A nanobody against SarZ, change by change

The surface this nanobody covers on SarZ, a helix-turn-helix transcriptional regulator from Bacilli, is assembled from three stretches of chain. One helix runs into a loop and presents a proline, a phenylalanine and an alanine. A second ends in a lysine, and a third offers a glutamate, another lysine and several small side chains.

The target sequence is: MTLANQLCFSVYHASRLFIKFYQQALQPFALTYPQYLVLLALWEEDRQPLHALGEQLDFGSNTLTPLLKRMENKGWLTRQLGSSDHRQLIIQLTEKGRASKTAIFQAIRLCVTQQNIDPERYQSTLKQNHELIATLEKMLD

The starting nanobody is: QVQLQESGGGLVQAGGSLRLSCAASGSSISKYLMTWYRQAPGKQREWVATMAPDGIKIYASSVEGRFTLSRDNAKNTVYLQMNSLKPEDTAVYYCNLDTRKAQYWGQGTQVTVSS

Here is the predicted structure of the unmutated complex.
């Protein structure tokens, strides 16, 4: 197995384990991992057009539209036609969505603390992962 | 089958208190997200408060400091203690249980706050 294949499989496996970890931490809020990613994006910048949110999260419209509909039905966000562009849906957090940010982050942090993750090792791994992403993006140009 | 029954609504003067109950059957309230909503005539349903299975409680800004969530797992019941009630709190109050795959609603209980 080539060095590139070993790294690829390692990153793939880590990604799947992260998703499982977050699913456990998010279960009390009845959220899936993709739904949490939508909330993360909106907590950073609320009131985004649907297409901008899809680009930010690398979701196709066929995936994002039904996911947002379910989140709206559960009271996390609203989908509203834009005031200046009636063809564009604007995605906005509800009060429930805004008010839940701290509680959700606390639940994830407590889950991390229970796993005894070393903060310094965590930061080092994050830096290395960012450098890998930048390298891979450059290679795909 | 999951069923929810709200109770404890009624008529109360401004500044008064009521305690709403939401009794569940067919599922344990300790496993799922429990939420109170309210709806006044002609208005959209409004989020009031949410209790997570781990006991974390989240309140709408309009009720924070006045309303308190609690639960009794032995009775499979969630409570909403409503203090310092105002006429704008007048609404039908609904209990919601969310299992990730489905939501369940009670029939609602009327709260009327007179000035």
């Amino acid at each position: 197995m080539t060095l590139a294949n070993q790294l690829c499989f390692s990153v793939y496996h880590a990604s799947r384990l992260f998703i499982k970890f977050y699913q456990q931490a998010l279960q009390p809020f009845a959220l899936t991992y993709p739904q949490y990613l939508v909330l993360l994006a909106l907590w950073e910048e609320d009131r985004q057009p649907l297409h901008a949110l899809g680009e930010q999260l690398d979701f196709g419209s066929n995936t994002l539209t039904p996911l947002l509909k379910r989140m709206e039905n559960k009271g996390w966000l609203t989908r509203q036609l834009g005031s200046s562009d009636h063809r564009q849906l604007i995605i906005q957090l509800t009060e429930k969505g805004r008010a839940s940010k701290t509680a959700i982050f606390q639940a994830i942090r407590l889950c991390v603390t229970q796993q005894n993750i070393d903060p310094e090792r965590y930061q080092s791994t994050l830096k290395q992962n960012h450098e890998l992403i930048a390298t891979l993006e450059k290679m795909l140009d | 089958q999951v069923q929810l029954q709200e109770s404890g609504g009624g008529l109360v003067q401004a500044g008064g208190s009521l305690r709403l109950s939401c009794a569940a059957s067919g599922s344990s309230i300790s496993k799922y997200l429990m939420t109170w909503y309210r709806q006044a005539p002609g208005k959209q349903r409004e989020w009031v408060a949410t209790m997570a299975p781990d006991g974390i409680k989240i309140y709408a800004s309009s009720v924070e400091g006045r309303f308190t969530l609690s639960r009794d797992n032995a009775k499979n019941t969630v409570y909403l203690q409503m203090n310092s009630l105002k006429p704008e709190d007048t609404a039908v109050y609904y209990c919601n249980l969310d299992t990730r795959k489905a939501q369940y609603w009670g029939q609602g209980t009327q709260v009327t706050v007179s000035s």

Numbering runs sequentially along each chain, without an antibody scheme. All structures and outcomes here are computed predictions, untested by experiment. Each mutant is built on the best design so far, called the incumbent.

At the start, the binder's Leu33 rests against target Phe29, and its Asp98 touches Ala30 and forms a salt bridge with Lys74. Its Arg100 lies along Gln27 and Ala30 and makes a backbone hydrogen bond to Lys74. How would Leu33Phe, Asp98Gln and Arg100Val change the interaction? They are predicted to weaken it greatly, leaving no reliable placement on SarZ. Losing the salt bridge is a plausible cause, though any of the three could contribute.

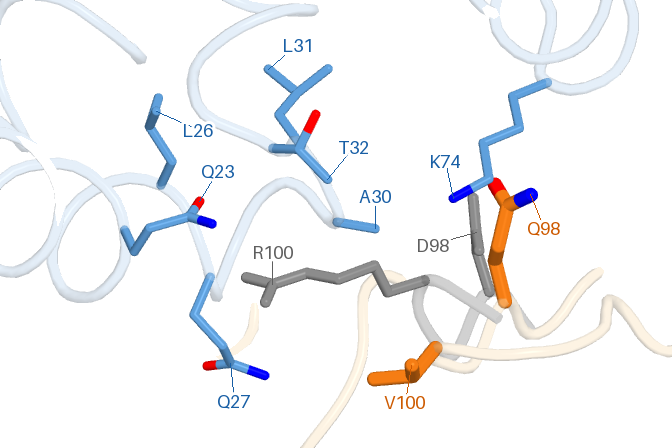
Arg100Val and Asp98Gln overlaid on the earlier pose near target Gln27, Ala30 and Lys74, with old side chains gray, new ones orange and target residues blue. Throughout, dashed lines are the polar contacts of just the one model drawn; the description keeps to bonds found in a majority of the models.

Binder Thr50 only grazes target Lys96. Can Thr50Pro, together with Leu33Met at the Phe29 contact and Asp98Leu at the salt bridge, be regarded as beneficial? No, the set is predicted to be highly detrimental, and the pose becomes uncertain. Leucine cannot pair with a charge, and proline may distort the binder's strand.

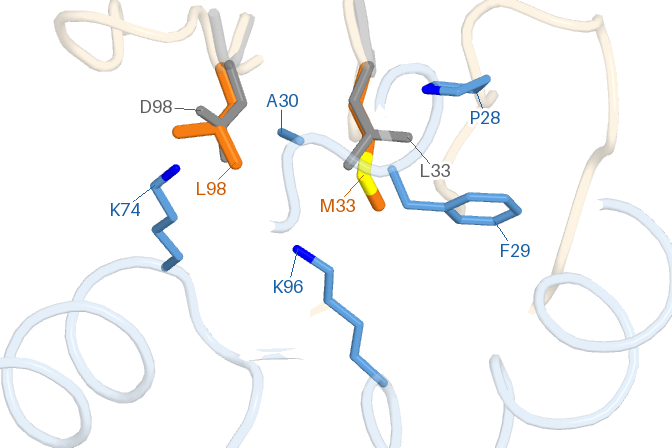
Leu33Met and Asp98Leu overlaid near target Phe29, Ala30 and Lys74.

The binder's Thr35 and Lys101 just reach target Lys96 and Lys74, respectively. Would Thr35Ile and Lys101Thr, with Asp98Thr at the salt bridge, hurt how the binder sticks? Yes, they are predicted to hurt, and no convincing complex emerges. The missing carboxylate is again a suspect, but again it is not tested alone.

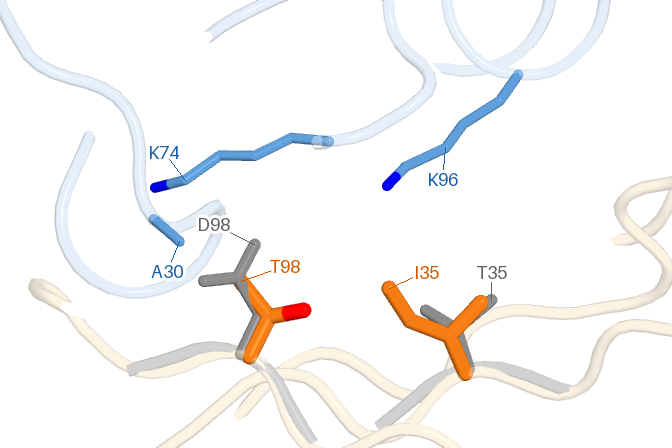
Asp98Thr and Thr35Ile overlaid near target Ala30, Lys74 and Lys96.

In the binder's CDR3 loop, Gln103 hydrogen-bonds to the backbone of target Asn73 and leans on Lys74. Does the Gln103Tyr mutant bind more tightly than the incumbent? No, predicted binding is much weaker, with no dependable pose. A bulky ring probably cannot reproduce the hydrogen bond of glutamine's slender amide.

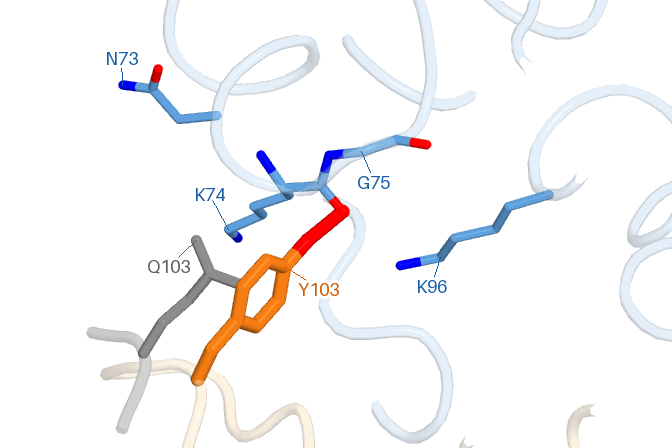
Gln103Tyr beside target Asn73, Lys74 and Gly75.

Leu33, in the binder's CDR1, makes a hydrophobic contact with target Phe29. Would Leu33Trp give a stronger or weaker binder? Much weaker, by the prediction, and without a settled position. Pairing two aromatic rings sounds attractive, but tryptophan may simply be too large here.

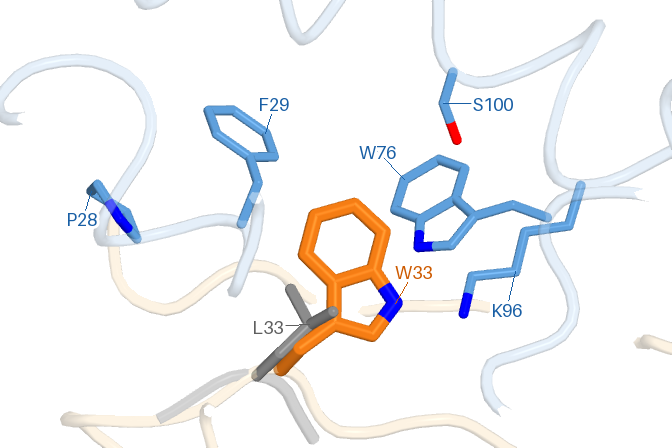
Leu33Trp near target Pro28, Phe29 and Trp76.

In CDR2, binder Ile58 sits against target Ala99, Ser100 and Ala103. How would Ile58Phe change the interaction, alongside Leu33Met facing Phe29 and Arg100Tyr facing Gln27 and Ala30? The trio is expected to weaken it. The new rings may crowd the interface, but there are no trustworthy contacts to single out a cause.

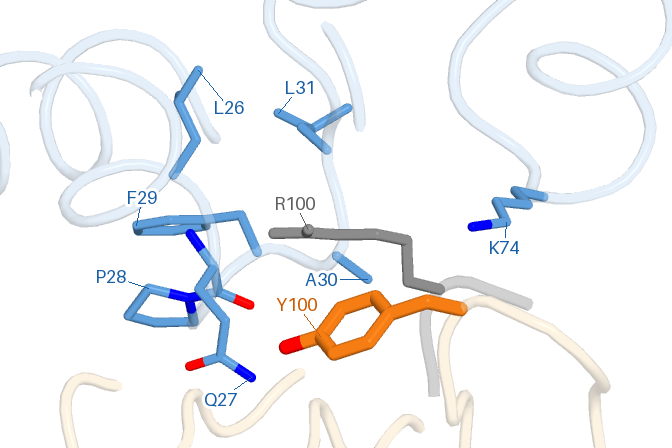
Arg100Tyr overlaid near target Gln27, Ala30 and Lys74.

Can Gln103His, at the binder's contact with target Asn73 and Lys74, be considered beneficial? No, it is computed to be very detrimental, and the placement is again unclear. Histidine can form hydrogen bonds, so the result suggests that glutamine's reach and geometry matter as well as its polarity.

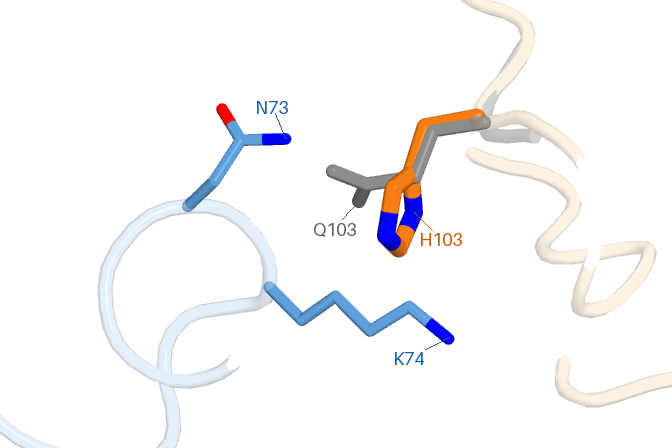
Gln103His overlaid beside target Asn73 and Lys74.

Binder Lys101, in CDR3, only brushes target Lys74. Would Lys101Asp hurt binding? No, it is actually predicted to help a great deal, and this mutant replaces the starting design as the incumbent. Asp101 has no consistent partner on SarZ, so its contacts do not explain the gain. Reversing the charge may relieve repulsion near Lys74, or it may favor a better loop shape.

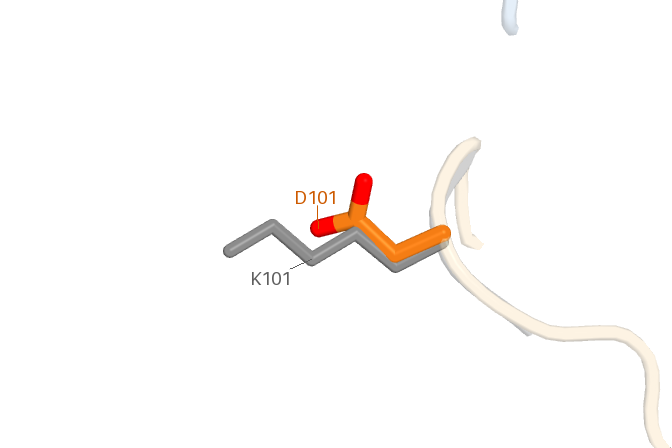
Lys101Asp, with no target residue close enough to be drawn.

In this incumbent, Pro53 rests on target Pro28, Asp98 still pairs with Lys74, and Asp101 stands clear. Does a mutant with Pro53Gly, Asp98Ile and Asp101Asn bind more tightly? No, modelled binding is far weaker and the pose is unreliable. Removing two negative charges from CDR3 is a likely reason, and glycine may also loosen CDR2.

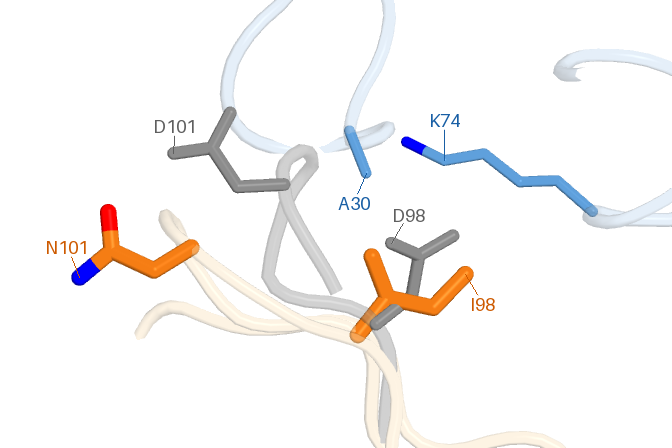
Asp98Ile and Asp101Asn overlaid near target Ala30 and Lys74.

Binder Arg100 now lies across target Gln27, Ala30 and Thr32, hydrogen-bonds to the backbones of Gln23 and Leu31, and keeps its backbone bond to Lys74. The binder's Thr99 has no regular partner, while its Pro53 meets Pro28. Would Pro53Ser, Thr99Asp and Arg100Thr make a stronger or weaker binder? Stronger, according to the prediction, and all three join Lys101Asp in the incumbent.

Ser53 makes a backbone-to-backbone hydrogen bond with target Pro28. Asp99 and Thr100 both make backbone bonds to Lys74, and Thr100 still touches Ala30 and Thr32. The binder's Ala52 and Asp54 also settle against Pro28, and its Leu33 reaches Ala30. A closer fit of the loops may outweigh arginine's lost contacts, though no single change can take the credit.

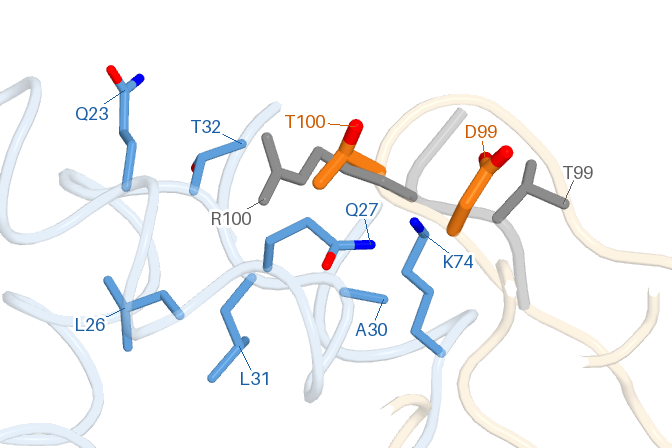
Arg100Thr and Thr99Asp near target Gln27, Ala30, Thr32 and Lys74.

Binder Ala102, in CDR3, has no lasting contact with SarZ. How would Ala102Ser change the interaction? Likely not at all, the prediction says, so the incumbent stays. The serine grazes target Arg70, and binder Thr100 and Asp101 gain backbone hydrogen bonds to that residue. Such bonds at the rim may do little more than replace bonds to water.

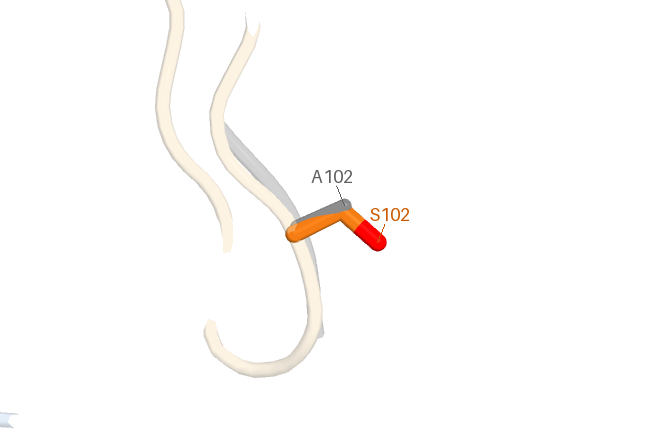
Ala102Ser, with no target residue near enough to be drawn.

The binder's Leu33 now touches target Phe29 and Ala30, its Lys57 has no steady partner, and its Asp98 bridges to Lys74. Can Leu33Ala, Lys57Leu and Asp98Glu be regarded as beneficial? No, they are predicted to be inconsequential and are not kept. Ala33 still meets Phe29, which binder Ile58 now touches too. Glu98 stays against Ala30 but forms its salt bridge with target Lys96, suggesting that either lysine can serve as the acid's partner.

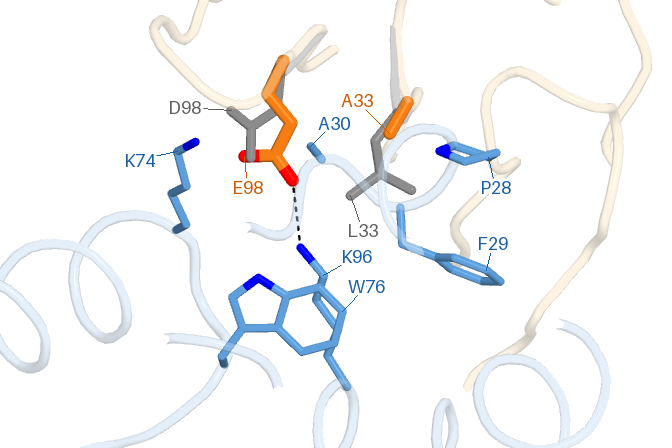
Asp98Glu and Leu33Ala near target Phe29, Ala30, Lys74 and Lys96.

Binder Asp54 leans on target Pro28, Ile58 spans Ala99, Ser100 and Ala103, and Asp99 has its backbone bond to Lys74. Would Asp54Asn, Ile58Leu and Asp99Asn hurt? No, no real effect is expected, and the incumbent stands. Asn54 stays on Pro28, but Leu58 retains only Ser100, Asn99 loses its bond, and Thr100 slips off target Thr32. New packing between binder Ser53 and Pro28 may compensate, or the lost contacts may be worth little.

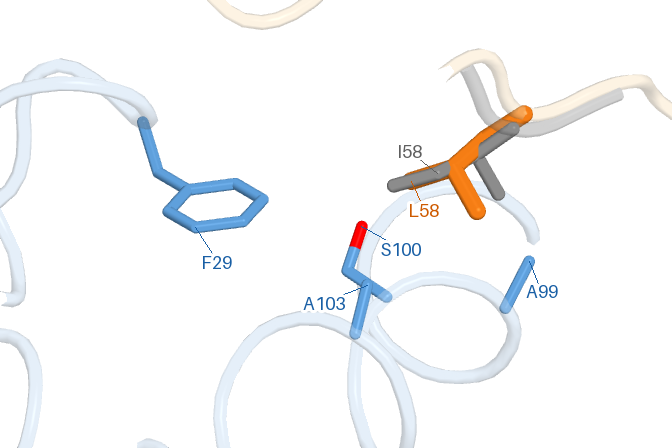
Ile58Leu near target Phe29, Ala99, Ser100 and Ala103.

With Asp54Asn alone, at the contact with target Pro28, does the binder hold more tightly than the incumbent? No, predicted binding is essentially unchanged, and the change is dropped. The similarly shaped asparagine still rests on Pro28, a contact that seems not to need a charge. Elsewhere, the Asp99 bond to target Lys74 and the Thr100 contact with target Thr32 disappear at no evident cost.

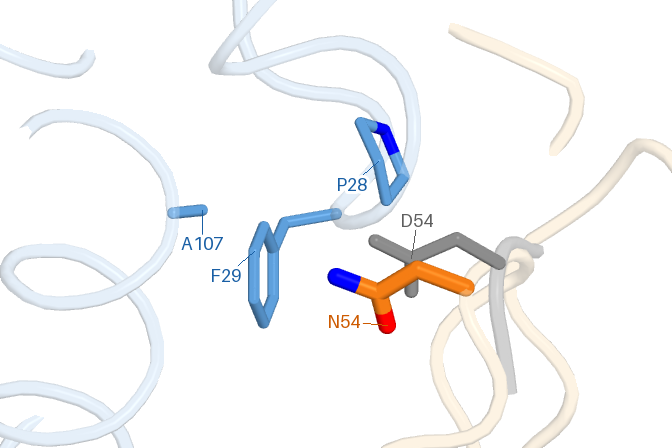
Asp54Asn near target Pro28, Phe29 and Ala107.

Binder Thr50, in CDR2, sits just within reach of target Lys96. If Thr50Lys were made, would you call the result stronger or weaker? Far weaker, as modelled, with no credible pose. A long, positive side chain probably crowds the interface or repels Lys96.

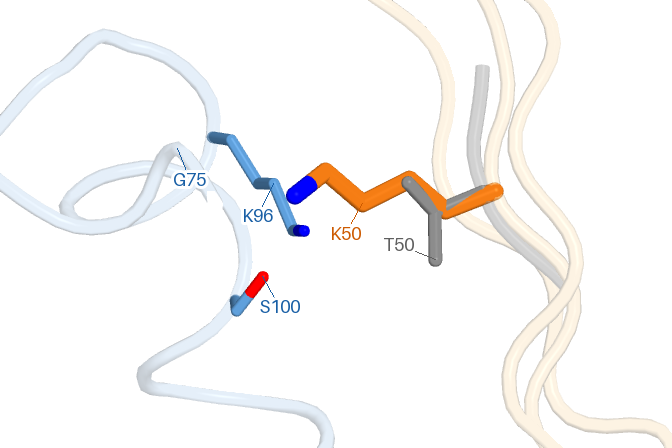
Thr50Lys overlaid near target Gly75, Lys96 and Ser100.

The best design overall carries Pro53Ser, Thr99Asp, Arg100Thr and Lys101Asp. Its interface is modelled with confidence, and it is predicted to bind far better than the starting nanobody.

Its sequence is: QVQLQESGGGLVQAGGSLRLSCAASGSSISKYLMTWYRQAPGKQREWVATMASDGIKIYASSVEGRFTLSRDNAKNTVYLQMNSLKPEDTAVYYCNLDDTDAQYWGQGTQVTVSS

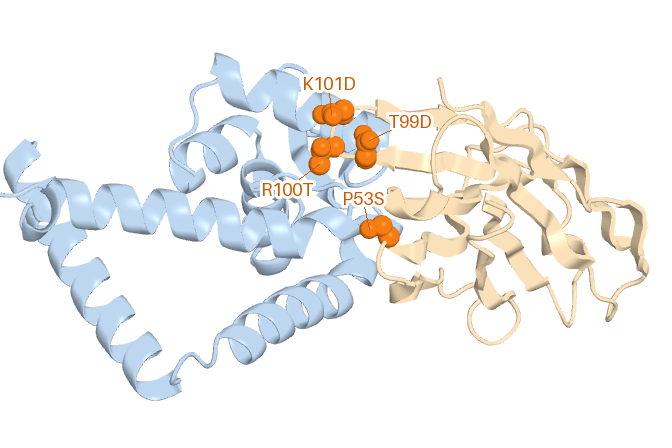
The whole final complex, with SarZ pale blue, the binder pale orange and the side chains that differ from the start as orange spheres.

Against this surface, the predictions favor an acidic CDR3 around target Lys74. Aspartate in place of lysine at binder position 101 is the clearest gain. Position 98 appears to want aspartate or glutamate for a salt bridge, since every mutant lacking that acid fares worse, although each has other changes too. Glutamine suits 103, where it reaches the backbone of target Asn73. Negative charge is not needed everywhere, as asparagine does about as well at 54 and 99.

On the target's Pro28, Phe29 and Ala30, the predictions favor a close fit of modest side chains: leucine or perhaps alanine at binder position 33, and serine at 53 with threonine at 100, which help as part of a set. Ile58 covers the helix bearing target Ala99, while framework Trp47 and Ser61, never varied, engage it around Glu95. The changes to avoid are tryptophan at 33, aromatic rings at 103, lysine at 50 or 101, and loss of the acid at 98.